# Redesigning a minibinder against a DUF6482 family protein

Our target was a DUF6482 family protein from an unclassified Pseudomonas.

Target sequence: MNKQELFHLAEQGSVDELNLLSLESGIYLLEIRTASHTSMLRNDQDKVMHLRSVEQARLLLEGLPPTPFFLVHASPYNEMCGLDDALQQPLRIPVSLEAWR

Starting binder: DMEFYQKLPAENLLIALKLLGEAYAESKKVRKFVKKLRKMFKKDPNALKVGQAERVDVSGKNRSLSIELYRPSPSIFELRFRMAN

Modelled complex:
Amino acid sequence: MNKQELFHLAEQGSVDELNLLSLESGIYLLEIRTASHTSMLRNDQDKVMHLRSVEQARLLLEGLPPTPFFLVHASPYNEMCGLDDALQQPLRIPVSLEAWR
Amino acid sequence: DMEFYQKLPAENLLIALKLLGEAYAESKKVRKFVKKLRKMFKKDPNALKVGQAERVDVSGKNRSLSIELYRPSPSIFELRFRMAN
């Protein structure tokens, strides 16, 4: 979905959470979760939008209604034997849509 | 008020600290906290003993944030967040 669609869904209360996926290359992708599906934020050319920082994501989302927002390490695999289920979860850090001063 | 707790294997600690620094890059206090911890754990993987914690508190105009790194066992760390208005 694009930014305009995201804002419309969020204003309707239809966005359950936002996950900013941190890639090894210093690029971030925004994942949007709703009750029915998960989508990536895309630009006007229908390409997945690449963000360079958490602050850039906050600027992009300025004015969005309060929505749970997380920074997530894109963990590649859960193939390790013997780990607890809780230890196999992606690392997720809660973040504020508003910057800290 | 919001509380969020996450367990992580000790082997993922340095990745988690890097991600924490990315999440709160605008906060000098959090950046210093992360830098200190990353340096400590690169030098000594057992720099934090079992049952010990390191904590940083950040106050904003209308908000507070507490971040705590706790070690409940030799193989596990917990990141604990508390956010309040």

Every structure and every effect on binding here was predicted by computer, and none was measured.

## N12Q/L65D

Relative to the starting design, our first running best, N12Q/L65D made a poorer predicted binder. The binder's Q12, on helix 1, gained a contact with target L91, but position 65, on strand 3, let go of target W100. Trading leucine for a charge beside that aromatic ring plausibly outweighed the gain.

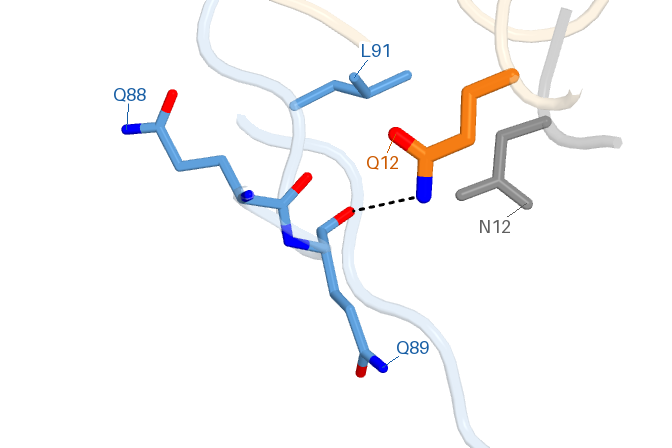
N12Q near target Q89 and L91, with the old side chain gray, the new one orange and target residues blue. In every panel, a dashed line is a polar contact in that particular model; the discussion ignores those that don't recur across predictions.

## Q6Y/L20M

With Q6Y/L20M, predicted engagement with the target faded. On binder strand 1, glutamine had hydrogen-bonded to the backbone of target P90 and R92, and tyrosine kept only the R92 bond. On helix 1, methionine merely grazed target I93, where leucine had rested. Either loss could have mattered.

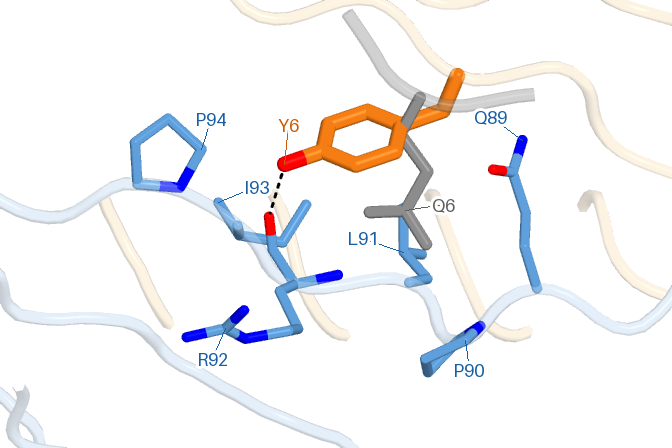
Q6Y beside target P90, L91 and R92.

## N12Q/Y24G/G60Q/R82V

Carrying N12Q/Y24G/G60Q/R82V, the mutant was predicted to bind better and became the running best. The binder's Q60, on strand 2, hydrogen-bonded to target S96 and lay against W100. Removing tyrosine from helix 1 cost a bond to the backbone of target P94, but the pose shifted and binder L20 reached W100 too. Binder Q12 made only glancing contact and V82 nothing steady, so the benefit may have come from rearranging around that tryptophan.

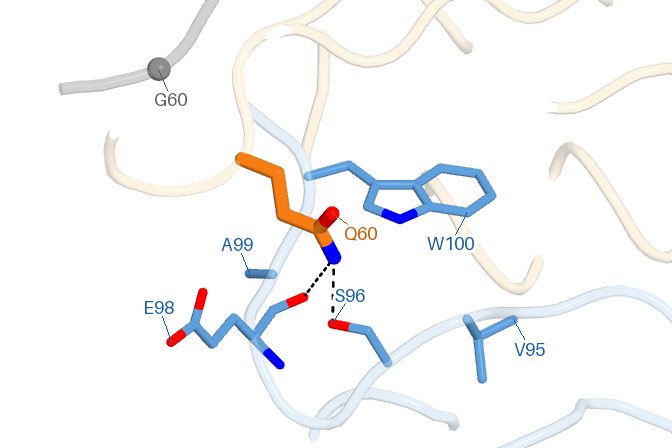
G60Q near target S96 and W100, with the old binder laid onto the new pose.

## L8I/Q12N

The L8I/Q12N mutant was one to drop, with weaker predicted binding. On binder strand 1, isoleucine lost most of leucine's contact with target L91, perhaps because it branches closer to the backbone. Binder N12 found a hydrogen bond to target N78, but that did not rescue the pair.

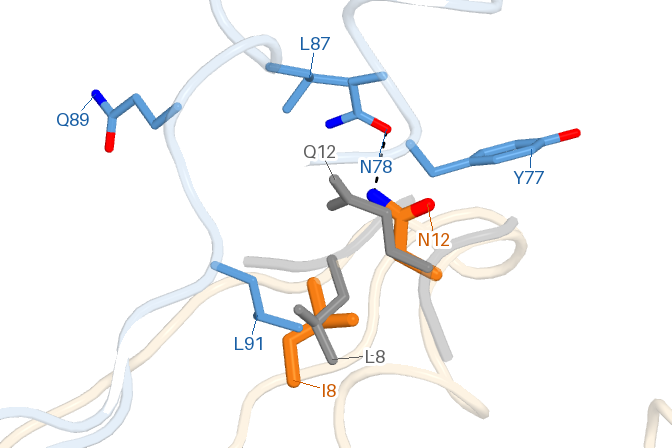
L8I and Q12N near target N78, Q89 and L91.

## Q60R/K61E

For Q60R/K61E, the computed verdict was neutral, and the running best stayed. Binder R60 still lay against target S96 and W100, though without the hydrogen bond. In the adjoining loop, K61E replaced a salt bridge to target E98 with two neighboring negative charges. The contacts did not explain why this cost so little.

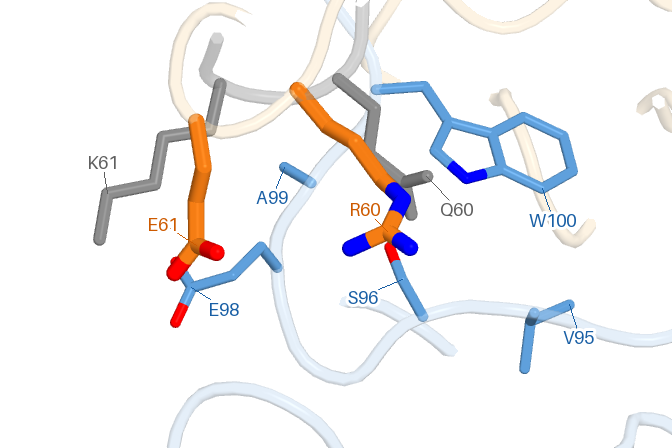
Q60R and K61E near target S96, E98 and W100.

## E22Q/F81I

E22Q/F81I brought a gain in predicted affinity, and both changes were carried forward. On helix 1, binder Q22 kept glutamate's hydrogen bonds to target S22 and Y28, so these apparently needed no charge. On strand 4, the smaller I81 held on to target I93 and P94 but left W100, which gained a backbone hydrogen bond with binder S27. Neither change could be credited alone.

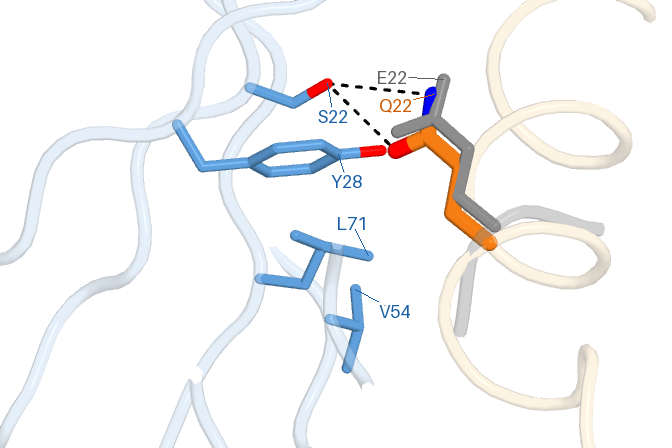
E22Q beside target S22 and Y28.

## R63E/I81L

Relative to the running best, R63E/I81L made a poorer binder in the prediction. On binder strand 3, arginine had leaned on target E98, whereas glutamate made no lasting contact, perhaps through repulsion. Meanwhile, binder position 81 traded target I93 for V95 and W100.

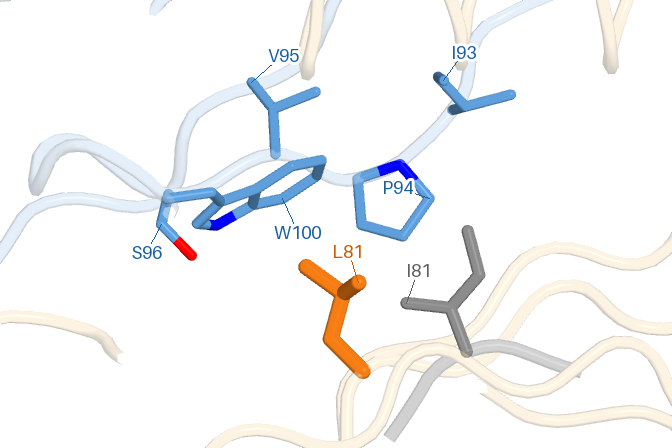
I81L among target I93, P94, V95 and W100.

## L19N/L79R

Predicted engagement fell sharply with L19N/L79R, and the mutant could not be placed reliably on the target. Binder L19, on helix 1, had nestled among target L71, H73, L91 and I93, while L79, on strand 4, had brushed I93. Polar and charged replacements probably suited this largely greasy patch badly.

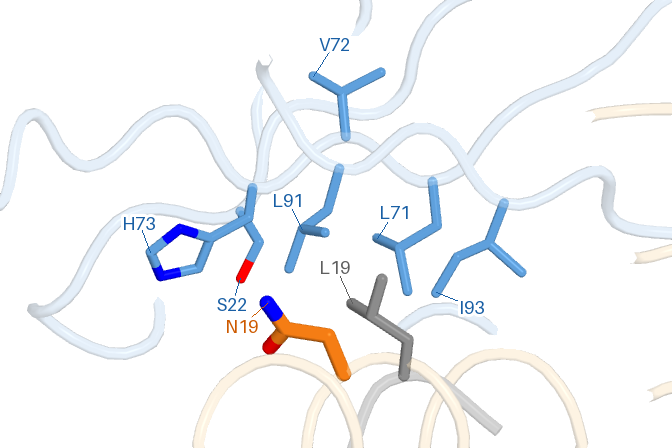
L19N with target L71, H73, L91 and I93.

## L20K/L65I

Carrying L20K/L65I, the binder was expected to bind far worse than the running best. Its L20 had covered target I93, and its L65 target W100. Lysine on a hydrophobic surface seemed the likelier culprit, but with no trustworthy arrangement to inspect, isoleucine could not be cleared.

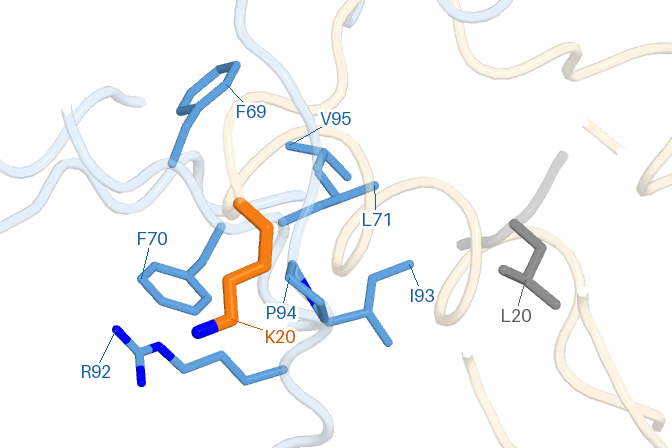
L20K near target I93, with the mutant laid onto the earlier design's pose.

## L8M/R63Y

The L8M/R63Y mutant was a keeper, predicted to bind better, and became the running best. Binder position 63 left target E98 to lie against R101 and hydrogen-bond to its backbone. Aromatic rings pair well with arginine, which may have helped. Binder M8 only skimmed target L91, while F4, on the same strand, exchanged target I93 for V95 and S96.

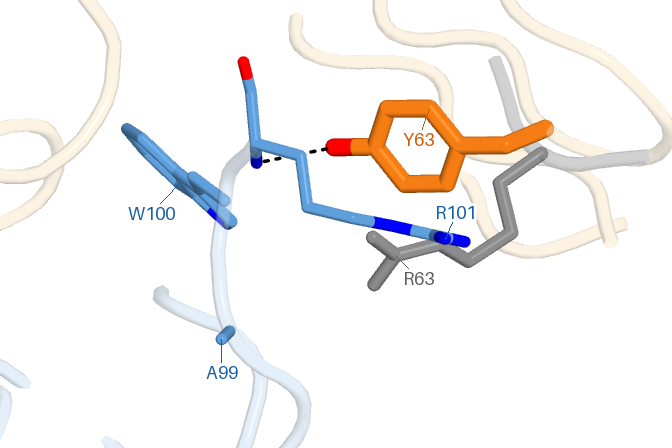
R63Y near target W100 and R101, with the old binder laid onto the new pose.

## G24W/N62D

For G24W/N62D, the computed verdict was strongly unfavorable. Binder W24 settled against target W100, but F4 lost its contacts with target V95 and S96. The binder's loop position 62 had no stable contact before or after. Restoring bulk at position 24 may therefore have disturbed the wider fit.

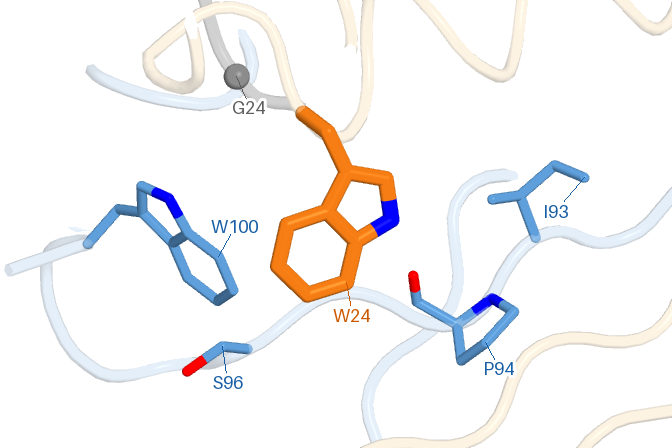
G24W near target P94 and W100.

## F4Q/Y63E

F4Q/Y63E led to a large loss of predicted affinity. The binder's F4 had spanned target P94, V95 and S96, and glutamine retained only P94. Binder E63 gave up target R101 and sat near the like-charged E98. Lost packing and repulsion could both have contributed.

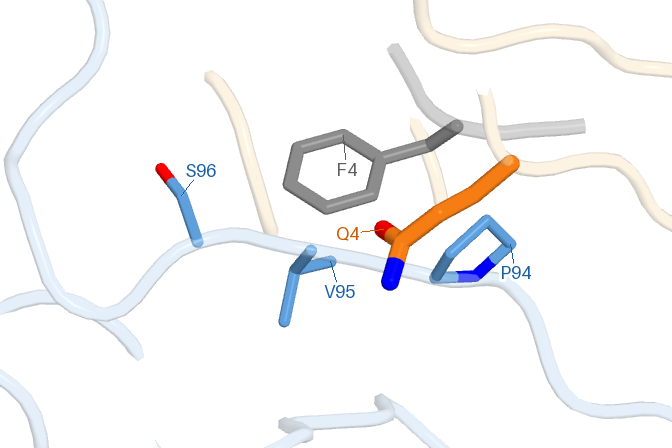
F4Q beside target P94, V95 and S96.

## A23V/I67M

Against the running best, A23V/I67M made a far poorer predicted binder. On helix 1, binder V23 kept the backbone hydrogen bond to target R58 and added contact with V95. On strand 3, M67 touched target W100 as isoleucine had. The binder's loop at E26 and S27 changed its contacts, possibly from crowding, but nothing clearly explained so large a loss.

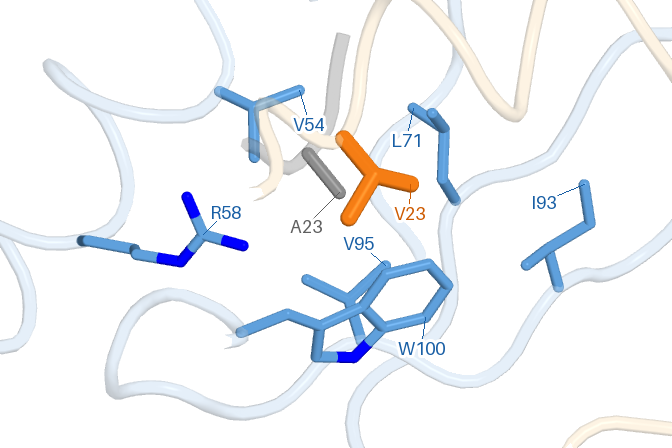
A23V near target R58, V95 and W100.

## F4Y/Y63M

The F4Y/Y63M mutant's modelled engagement weakened. Binder Y4 kept target P94 but swapped V95 and S96 for F70. Binder M63, lacking tyrosine's ring and hydroxyl, lost both the packing and the hydrogen bond with target R101. New hydrogen bonds from binder Q60 apparently did not compensate.

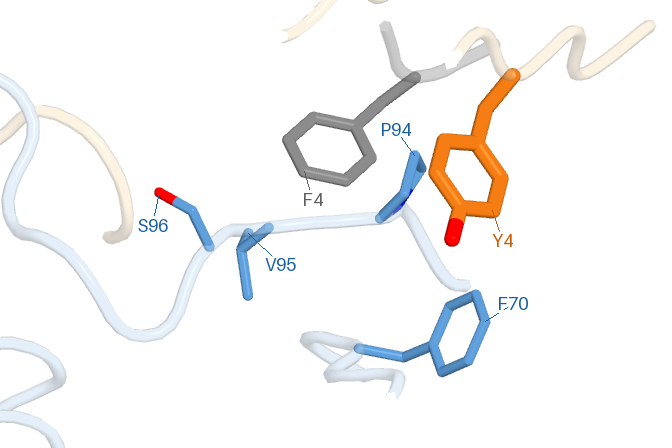
F4Y with target F70, P94, V95 and S96.

## L19Y/A23F/E26R/M83Q

Carrying L19Y/A23F/E26R/M83Q, the binder was predicted to bind far worse and had no dependable placement. Two large rings on helix 1 may have overfilled the space that leucine and alanine had occupied. The binder also lost the loop glutamate that had touched target E55, and the strand 4 methionine that had touched target E98 and W100, so the blame could not be divided.

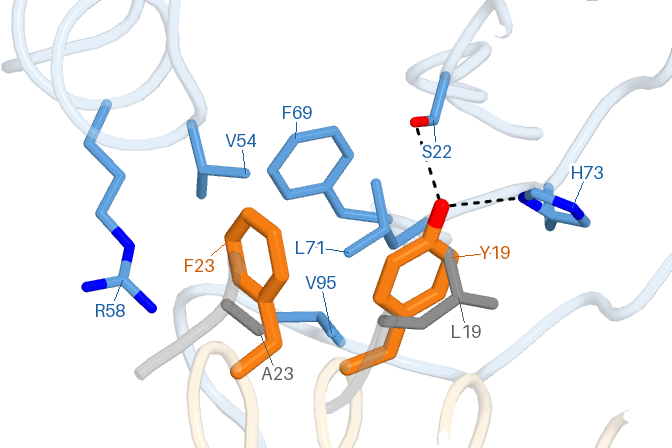
L19Y and A23F near target R58, L71 and H73.

## S27D/N85H

S27D/N85H was a mutant to discard, with much weaker predicted binding. Both original binder loop residues had hydrogen-bonded to target R101, and neither replacement did, although aspartate might have seemed a natural partner for arginine. Binder L20 and L79 also lost target I93, suggesting that the disruption spread.

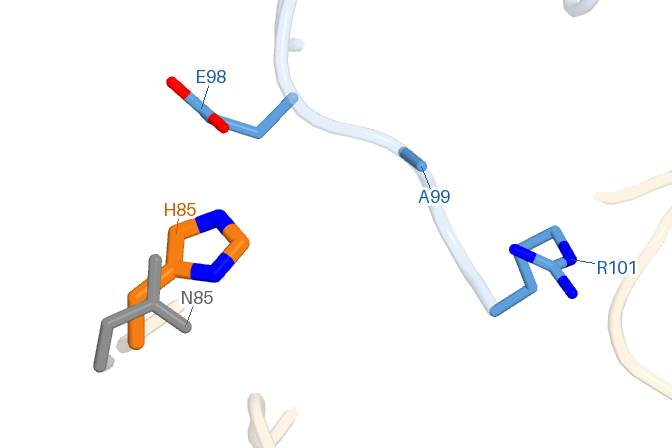
N85H near target E98, A99 and R101.

## M2Y/A16F/S27E/L65Y

For M2Y/A16F/S27E/L65Y, the predicted verdict was heavily unfavorable, and no reliable complex emerged. Binder M2, on strand 1, and A16, on helix 1, had only grazed the target, whereas S27 had held target R101 and L65 target W100. Three added rings and a charge may have been too much to accommodate.

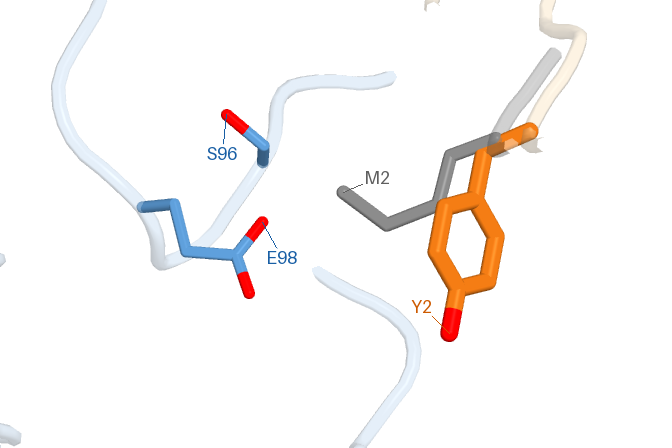
M2Y near target S96 and E98, with the mutant laid onto the earlier design's pose.

## L8M/N12Q/E22Q/Y24G/G60Q/R63Y/F81I/R82V

The best design overall combined these eight changes. It was predicted to bind far better than the start, with a confidently modelled interface.

Final binder: DMEFYQKMPAEQLLIALKLLGQAGAESKKVRKFVKKLRKMFKKDPNALKVGQAERVDVSQKNYSLSIELYRPSPSIFELRIVMAN

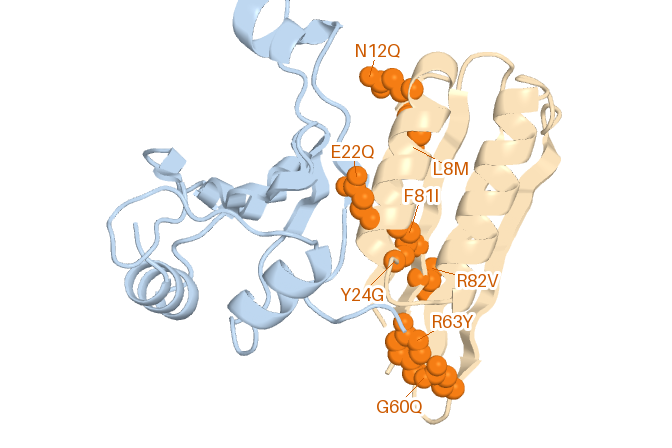
The final complex, with the target pale blue, the binder pale orange and the side chains that differ from the start as orange spheres.

So what did this target want? Changes always came in groups, so each preference was an inference. The predictions favored a hydrophobic core: binder I15, L19 and L20 over target L71, H73, L91 and I93, and binder L20, A23, L65, I67, I81 and M83 around target W100. They favored small residues at binder positions 23 and 24, phenylalanine at 4 along target P94 to S96, and tyrosine at 63 against target R101. Neutral polar side chains supplied hydrogen bonds, from binder Q22 to target S22 and Y28, and from binder S27 and N85 to target R101.

The predictions disfavored mutants with polar or charged replacements for the binder's core leucines, added bulk on the contact face of helix 1, or acidic residues at binder positions 27 and 63.